Q: The target is a bacterial enzyme of the catechol 2,3-dioxygenase-like lactoylglutathione lyase family.

Target sequence: MSKHPMWQPTGADAVVRYQITDLDQAIEFYTTQLGFGLVQRAGPVATVSCGPLHLLLSGPQSSGSRPMPDGRRQEPGGWNRIVLYVDDLEALVGRLRGIGTTFRNDVEVGPGGKQIQILDPDGNPIEIHEAPA

Starting minibinder: GLELKFKIKLPGYELTAYIEKIKDEHYIELETMLNIDEGKYVYSVVLLKKNNDETFIQLSAKKFDNKDDALKKYEETIKEVLSQ

Here is the predicted structure of the unmutated complex.
């Protein structure tokens, strides 16, 4: 027995938005260091993809980066993050350390496998995760 | 030659982008952004490498306030790629 949701998307896929300060630097990081593909760039915004994940990079001149009505700025960073699953975390960590990627922590091991967080150039977090054997 | 990729009018600015294939997997993009309120242009010269049928890797990008400087970078970039 199925139930209809209370709402349906317009048919467009959901995306994740990250705030960034230098769009060209961000695109270069995601496409050359993390293997994302540049889908489209246009002025202050770009979309990069990793499999089904689309990441919308919002530069400071974009409407998606405007201050809140109370004046708060939309800062990059925070703790909510995209998660990339990999087969061999230690091998990827070794490669990323060799090219100078910024790490937020060390490899953590738990019931959900192994994980580590890296930062993009603006301090936005990306979790890299190896599921349990 | 350069082919029109898109032309977009948005509140406060206009974007025009052209793209050209240099060789095999390398493309160059020239993007012009007009800030309508200030009447100022920013030119971006972007070197791309084809990643798959739908995406690119951005190898470099540089912004200029002057069209002649952007065109110089555009020609330098093509020359660099062709010399590889």
């Amino acid at each position: 027995m199925s139930k209809h949701p209370m709402w349906q998307p317009t048919g467009a896929d959901a995306v994740v938005r990250y705030q960034i300060t230098d769009l060209d630097q961000a695109i270069e990081f995601y496409t050359t260091q993390l293997g994302f593909g540049l889908v489209q760039r246009a002025g202050p915004v770009a979309t990069v993809s990793c499999g089904p994940l689309h990441l919308l990079l919002s530069g400071p001149q974009s409407s998606g980066s405007r201050p809140m009505p109370d004046g708060r700025r939309q800062e990059p960073g925070g703790w909510n993050r995209i998660v990339l699953y990999v087969d061999d975390l230690e091998a990827l960590v070794g490669r990323l350390r060799g090219i100078g990627t910024t790490f937020r922590n060390d490899v953590e091991v738990g019931p959900g496998g192994k994980q580590i967080q890296i930062l993009d150039p603006d301090g936005n977090p990306i979790e890299i995760h190896e599921a349990p054997a | 030659g350069l082919e029109l990729k898109f032309k977009i009018k948005l509140p406060g600015y206009e974007l025009t982008a052209y793209i050209e294939k240099i060789k095999d997997e390398h493309y160059i993009e020239l993007e012009t952004m007009l800030n309508i309120d200030e009447g100022k242009y920013v030119y971006s010269v972007v070197l791309l490498k084809k990643n798959n049928d739908e995406t690119f890797i951005q190898l470099s990008a540089k912004k200029f306030d002057n069209k002649d400087d952007a065109l110089k970078k555009y020609e330098e970039t093509i020359k660099e790629v062709l010399s590889q």

A: Every structure and outcome here is a model's prediction, plausible but not measured.

Q: The first candidate mutates the binder from L to V at position 15 and N to K at position 51. What happens?

A: L15 rests on target A42 and G43, while N51 grazes target G37. The candidate is expected to be a stronger binder and becomes the current lead, carrying both mutations forward. V15 keeps only the A42 contact. K51 lies along target F36 and G37 and hydrogen bonds to the G35 backbone. Lysine's reach may help, though neither mutation is tested alone.

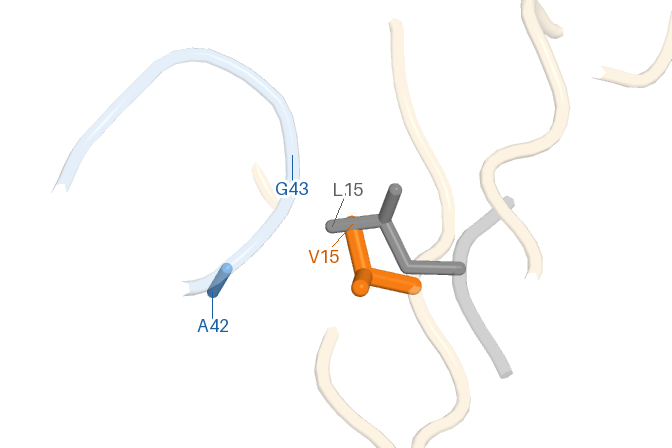
L to V at position 15 near target A42 and G43, with the old side chain gray, the new orange and target residues blue. Each close-up shows one of several predicted models, with close polar atoms joined by dashes; the text goes by what most predictions agree on, which may be fewer bonds.

Q: What about L to G at position 10 and V to A at position 46?

A: L10 brushes target A42 and P44, and V46 leans on target R41. Predicted binding is about the same, so the current lead stays. G10 has no steady contact and A46 hardly reaches R41, but binder E29 and S44 form polar contacts with that arginine, perhaps compensating.

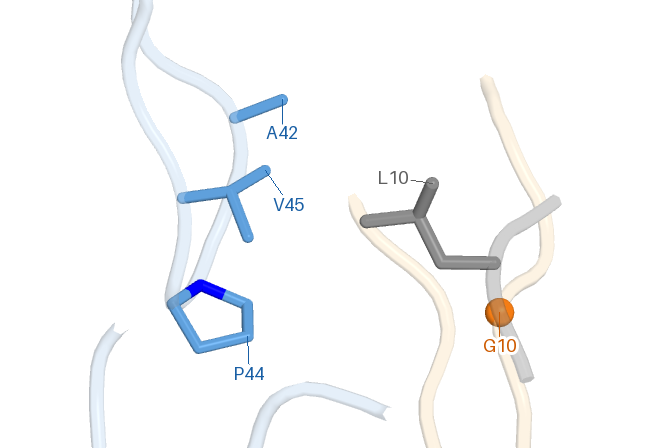
L to G at position 10, near target A42, P44 and V45.

Q: And L to F at position 10 with T to I at position 55?

A: L10 is peripheral, whereas T55 sits against target G37, L38 and V39. This is expected to be a much weaker binder. No reliable pose emerges, so contacts cannot explain the loss.

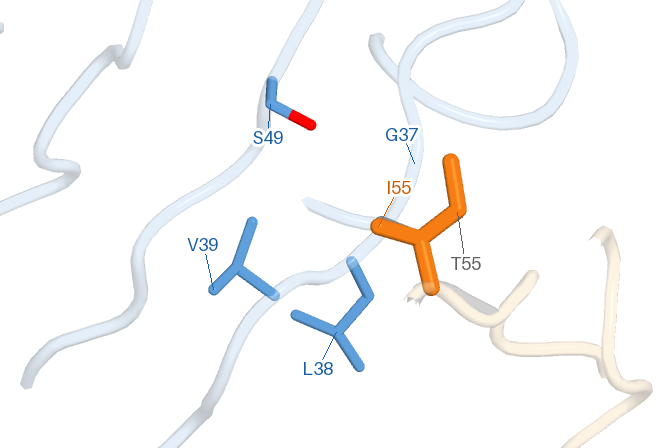
T to I at position 55, near target G37, L38, V39 and S49.

Q: How do E to D at position 29 and E to K at position 31 fare?

A: E29 skims target R41, while E31 forms a salt bridge with it and a hydrogen bond to the target's G43 backbone. A far weaker binder is expected. Its placement is uncertain, but lysine plausibly turns attraction to R41 into repulsion.

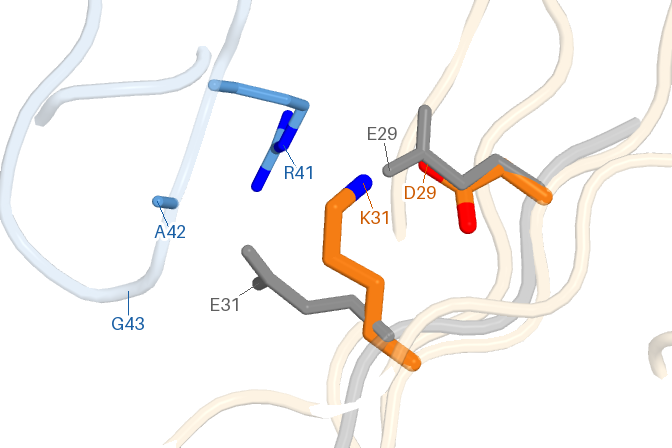
E to D at position 29 and E to K at position 31, overlaid on the current lead's pose near target R41, A42 and G43.

Q: What follows from S to R at position 44 and T to S at position 55?

A: S44 hardly meets target R41, and T55 spans target G37 to V39. The pair is expected to make a weaker binder. R44 gains a salt bridge to target D24 but sits near the like-charged R41, and binder E31 and K63 lose their salt bridges. S55, lacking threonine's methyl group, retains only G37. Either disruption could matter.

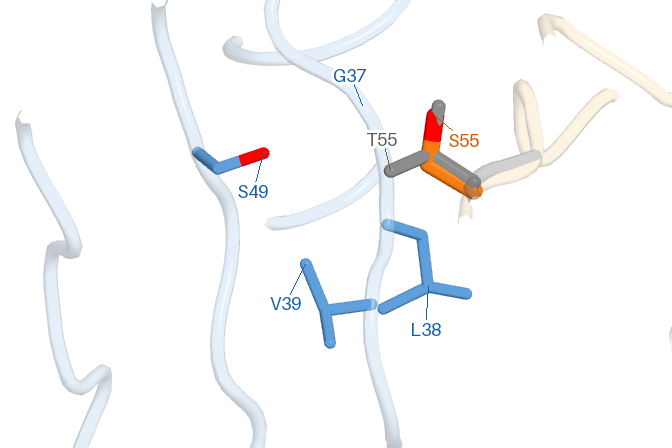
T to S at position 55, near target G37, L38, V39 and S49.

Q: Consider L to W at position 48 and K to H at position 51.

A: L48 lightly touches target L38, and K51 engages target G35 to G37. The candidate is expected to be a much weaker binder, and it has no dependable pose. Tryptophan's bulk or histidine's shorter reach might be responsible.

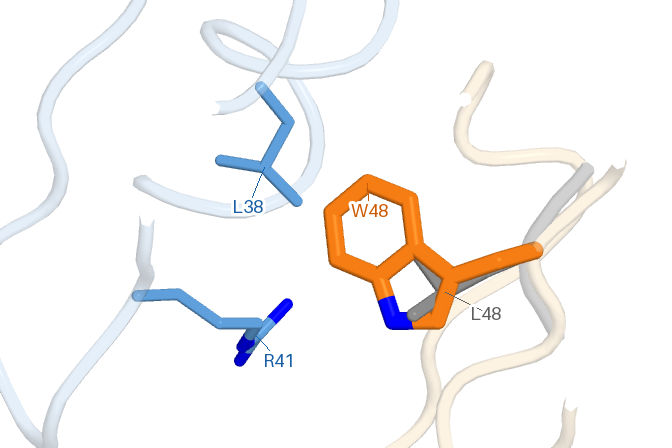
L to W at position 48, overlaid on the current lead's pose near target L38 and R41.

Q: What of E to K at position 54 and Q to M at position 58?

A: E54 grazes target L38 and V39. Q58 hydrogen bonds to target D24 and R41, rests on I27 and E28, and bonds to T31 through its backbone. Here a weaker binder is expected. K54 stays marginal. M58 keeps the packing and backbone bond without the other hydrogen bonds, and binder V15 leaves target A42. Methionine may fit this site less well, but the cause is not isolated.

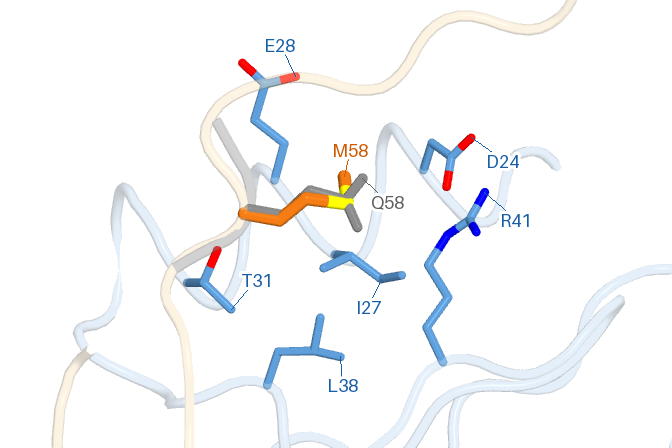
Q to M at position 58, among target D24, I27, E28, T31 and R41.

Q: And F to R at position 6 with K to H at position 63?

A: F6 lies against target Q40 and A42. K63 forms a salt bridge with target D24, close to the target's positive R41. Neither a stronger nor a weaker binder is expected, and the current lead stands. R6 bonds to the R41 backbone while bringing like charges together, and H63 hydrogen bonds to D24. Gains and costs may cancel.

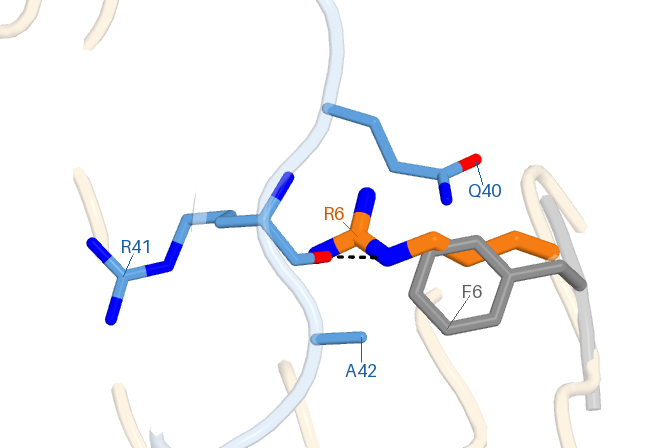
F to R at position 6, near target Q40, R41 and A42.

Q: How about V to S at position 15 and M to R at position 33?

A: V15 covers target A42, and M33 covers target G43. This is expected to be a far weaker binder. S15 loses steady contact, while R33 pairs with target D24 near R41. Binder E31 also loses its bond to G43. New salt bridges apparently cannot make up for the lost nonpolar cover and disturbed hydrogen bonds.

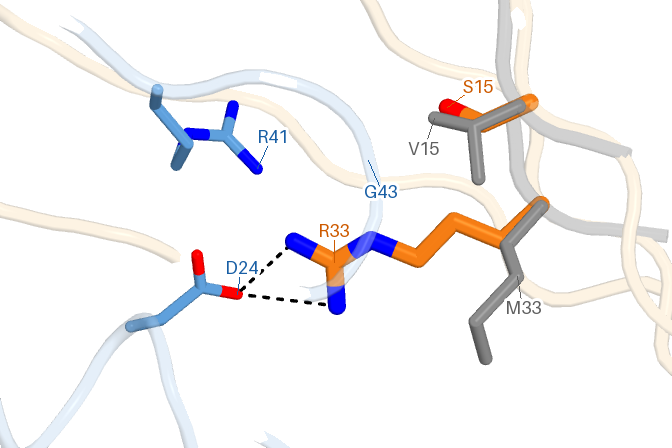
V to S at position 15 and M to R at position 33, with the current lead overlaid on the new pose near target D24, R41 and G43.

Q: What do F to I at position 56 and I to L at position 57 do?

A: F56 shares a backbone hydrogen bond with target L38, and I57 touches target T31. Together the mutations are expected to give a much weaker binder. Both contacts survive, but the pose shifts and binder K51 loses target G35 to G37. Side-chain shape on this strand may govern how the binder seats.

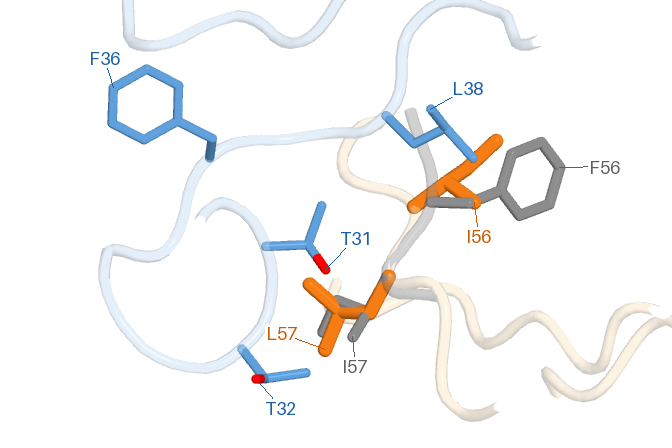
F to I at position 56 and I to L at position 57, near target T31, T32, F36 and L38.

Q: Take K to R at position 51 and F to Y at position 56.

A: K51 holds target G35 to G37, and F56 pairs with the target's L38 backbone. Expected binding is essentially unchanged, so neither is kept. R51 retains G35 and F36, and Y56 retains the backbone bond, suggesting that similar chemistry is tolerated.

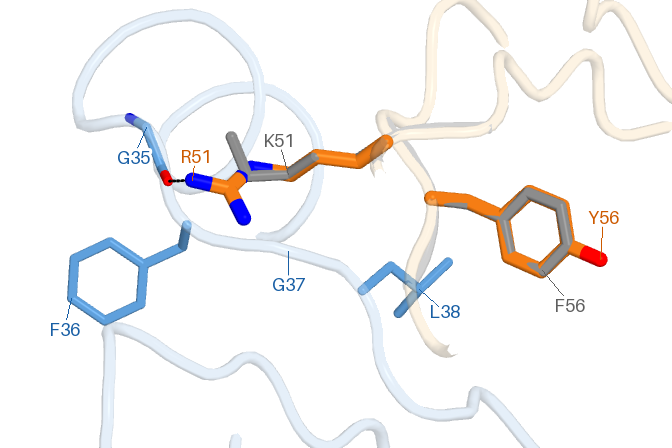
K to R at position 51 and F to Y at position 56, along target G35 to L38.

Q: What about V to L at position 15 and Q to L at position 58?

A: V15 touches target A42, and Q58 links target D24 and R41. A binder of similar strength is expected, leaving the current lead in place. L15 adds target G43. L58 rests on target D24 and I27 and keeps the backbone bond to T31, while binder S44 bonds to R41. Glutamine's side-chain hydrogen bonds therefore seem replaceable, at least in this pairing.

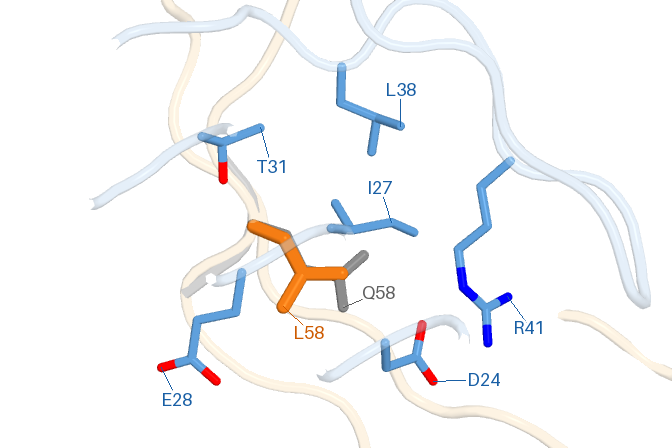
Q to L at position 58, among target D24, I27, E28, T31 and R41.

Q: And E to V at position 31 with S to Y at position 44?

A: E31 engages target R41 and G43, and S44 just reaches R41. The result is expected to be a much weaker binder. There is no trustworthy pose to inspect, but as with lysine at position 31, losing the carboxylate is a reasonable suspect.

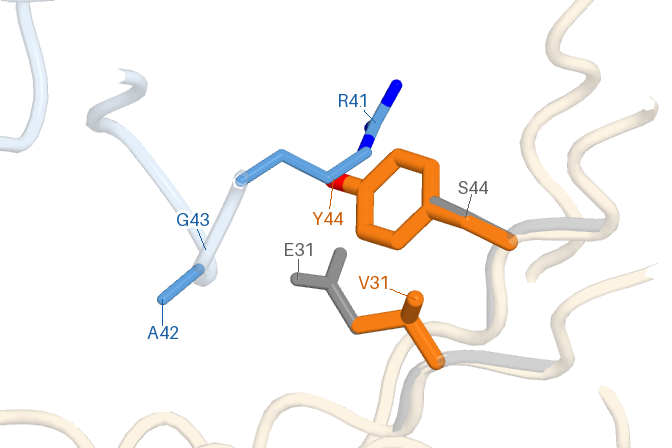
E to V at position 31 and S to Y at position 44, overlaid on the current lead's pose near target R41, A42 and G43.

Q: How do V to Q at position 46 and S to Y at position 60 compare?

A: V46 lies against target R41, and S60 brushes target E28. They are expected to yield a far weaker binder. Q46 still meets R41, while Y60 finds no steady partner. Binder E31 loses its salt bridge and binder Q58 rearranges, so the larger residues may unsettle the network around R41.

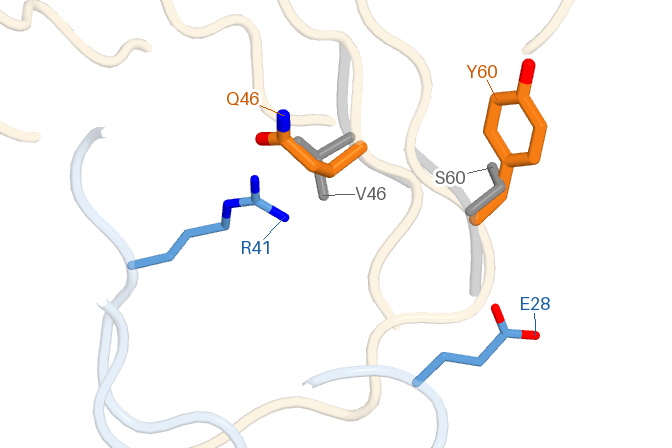
V to Q at position 46 and S to Y at position 60, near target E28 and R41.

Q: What happens with F to W at position 56 and I to V at position 57?

A: F56 bonds to the target's L38 backbone, and I57 sits on target T31. Predicted strength is about level, and the current lead remains. Both contacts persist. Beside the tyrosine and isoleucine candidates, this suggests position 56 prefers an aromatic ring, although leucine at 57 could also explain the earlier loss.

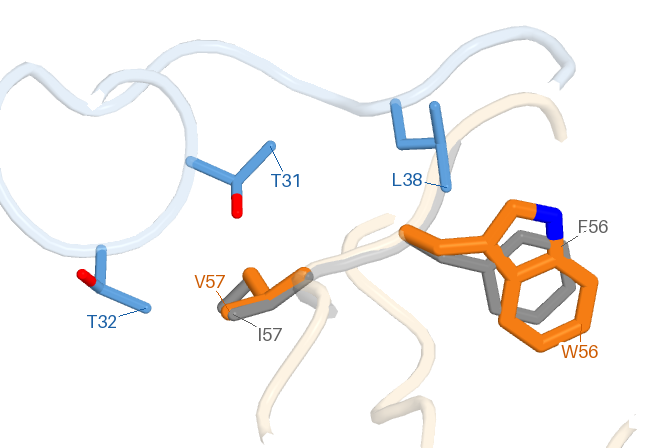
F to W at position 56 and I to V at position 57, near target T31, T32 and L38.

Q: And F to L at position 6 with E to K at position 54?

A: F6 contacts target Q40 and A42, while E54 skims target L38 and V39. This candidate is expected to be a stronger binder and becomes the current lead. L6 keeps only A42 and K54 remains marginal, so the contacts do not explain the gain. K54 also appears in a weaker candidate, and neither mutation can take sole credit.

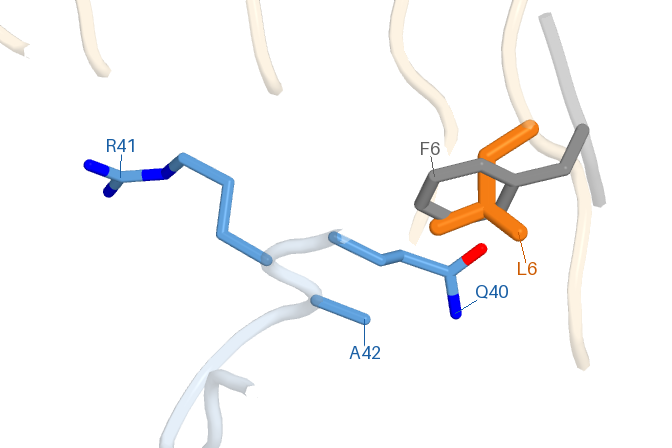
F to L at position 6, near target Q40, R41 and A42.

Q: Which design is best overall?

A: That one, and its interface is predicted with confidence. It carries F to L at position 6, L to V at position 15, N to K at position 51 and E to K at position 54.

Final sequence: GLELKLKIKLPGYEVTAYIEKIKDEHYIELETMLNIDEGKYVYSVVLLKKKNDKTFIQLSAKKFDNKDDALKKYEETIKEVLSQ

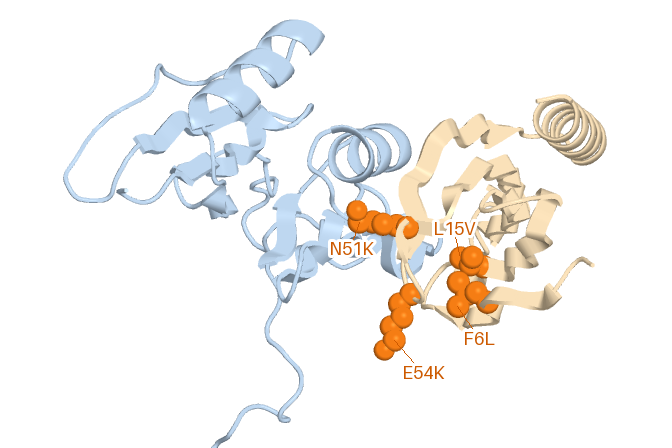
The final complex, with the target pale blue, the binder pale orange and side chains that differ from the start as orange spheres.

Q: What does this target want from a binder?

A: The predictions favor a binder strand paired with the target's L38 backbone, with threonine at 55, an aromatic residue at 56, and isoleucine or valine at 57 against target T31. At binder position 58, glutamine links target D24, E28 and R41, though leucine appears tolerable. Lysine or arginine at 51 reaches the target's G35 backbone.

They also favor binder E31 facing target R41, a partner for target D24 at position 63, and nonpolar residues at 15 and 33 over target A42 and G43, with L6 alongside. Although paired mutations blur individual blame, the predictions argue against removing the acid at 31, placing arginine at 33 or 44, or enlarging the binder's residues at 44, 46, 48 and 60.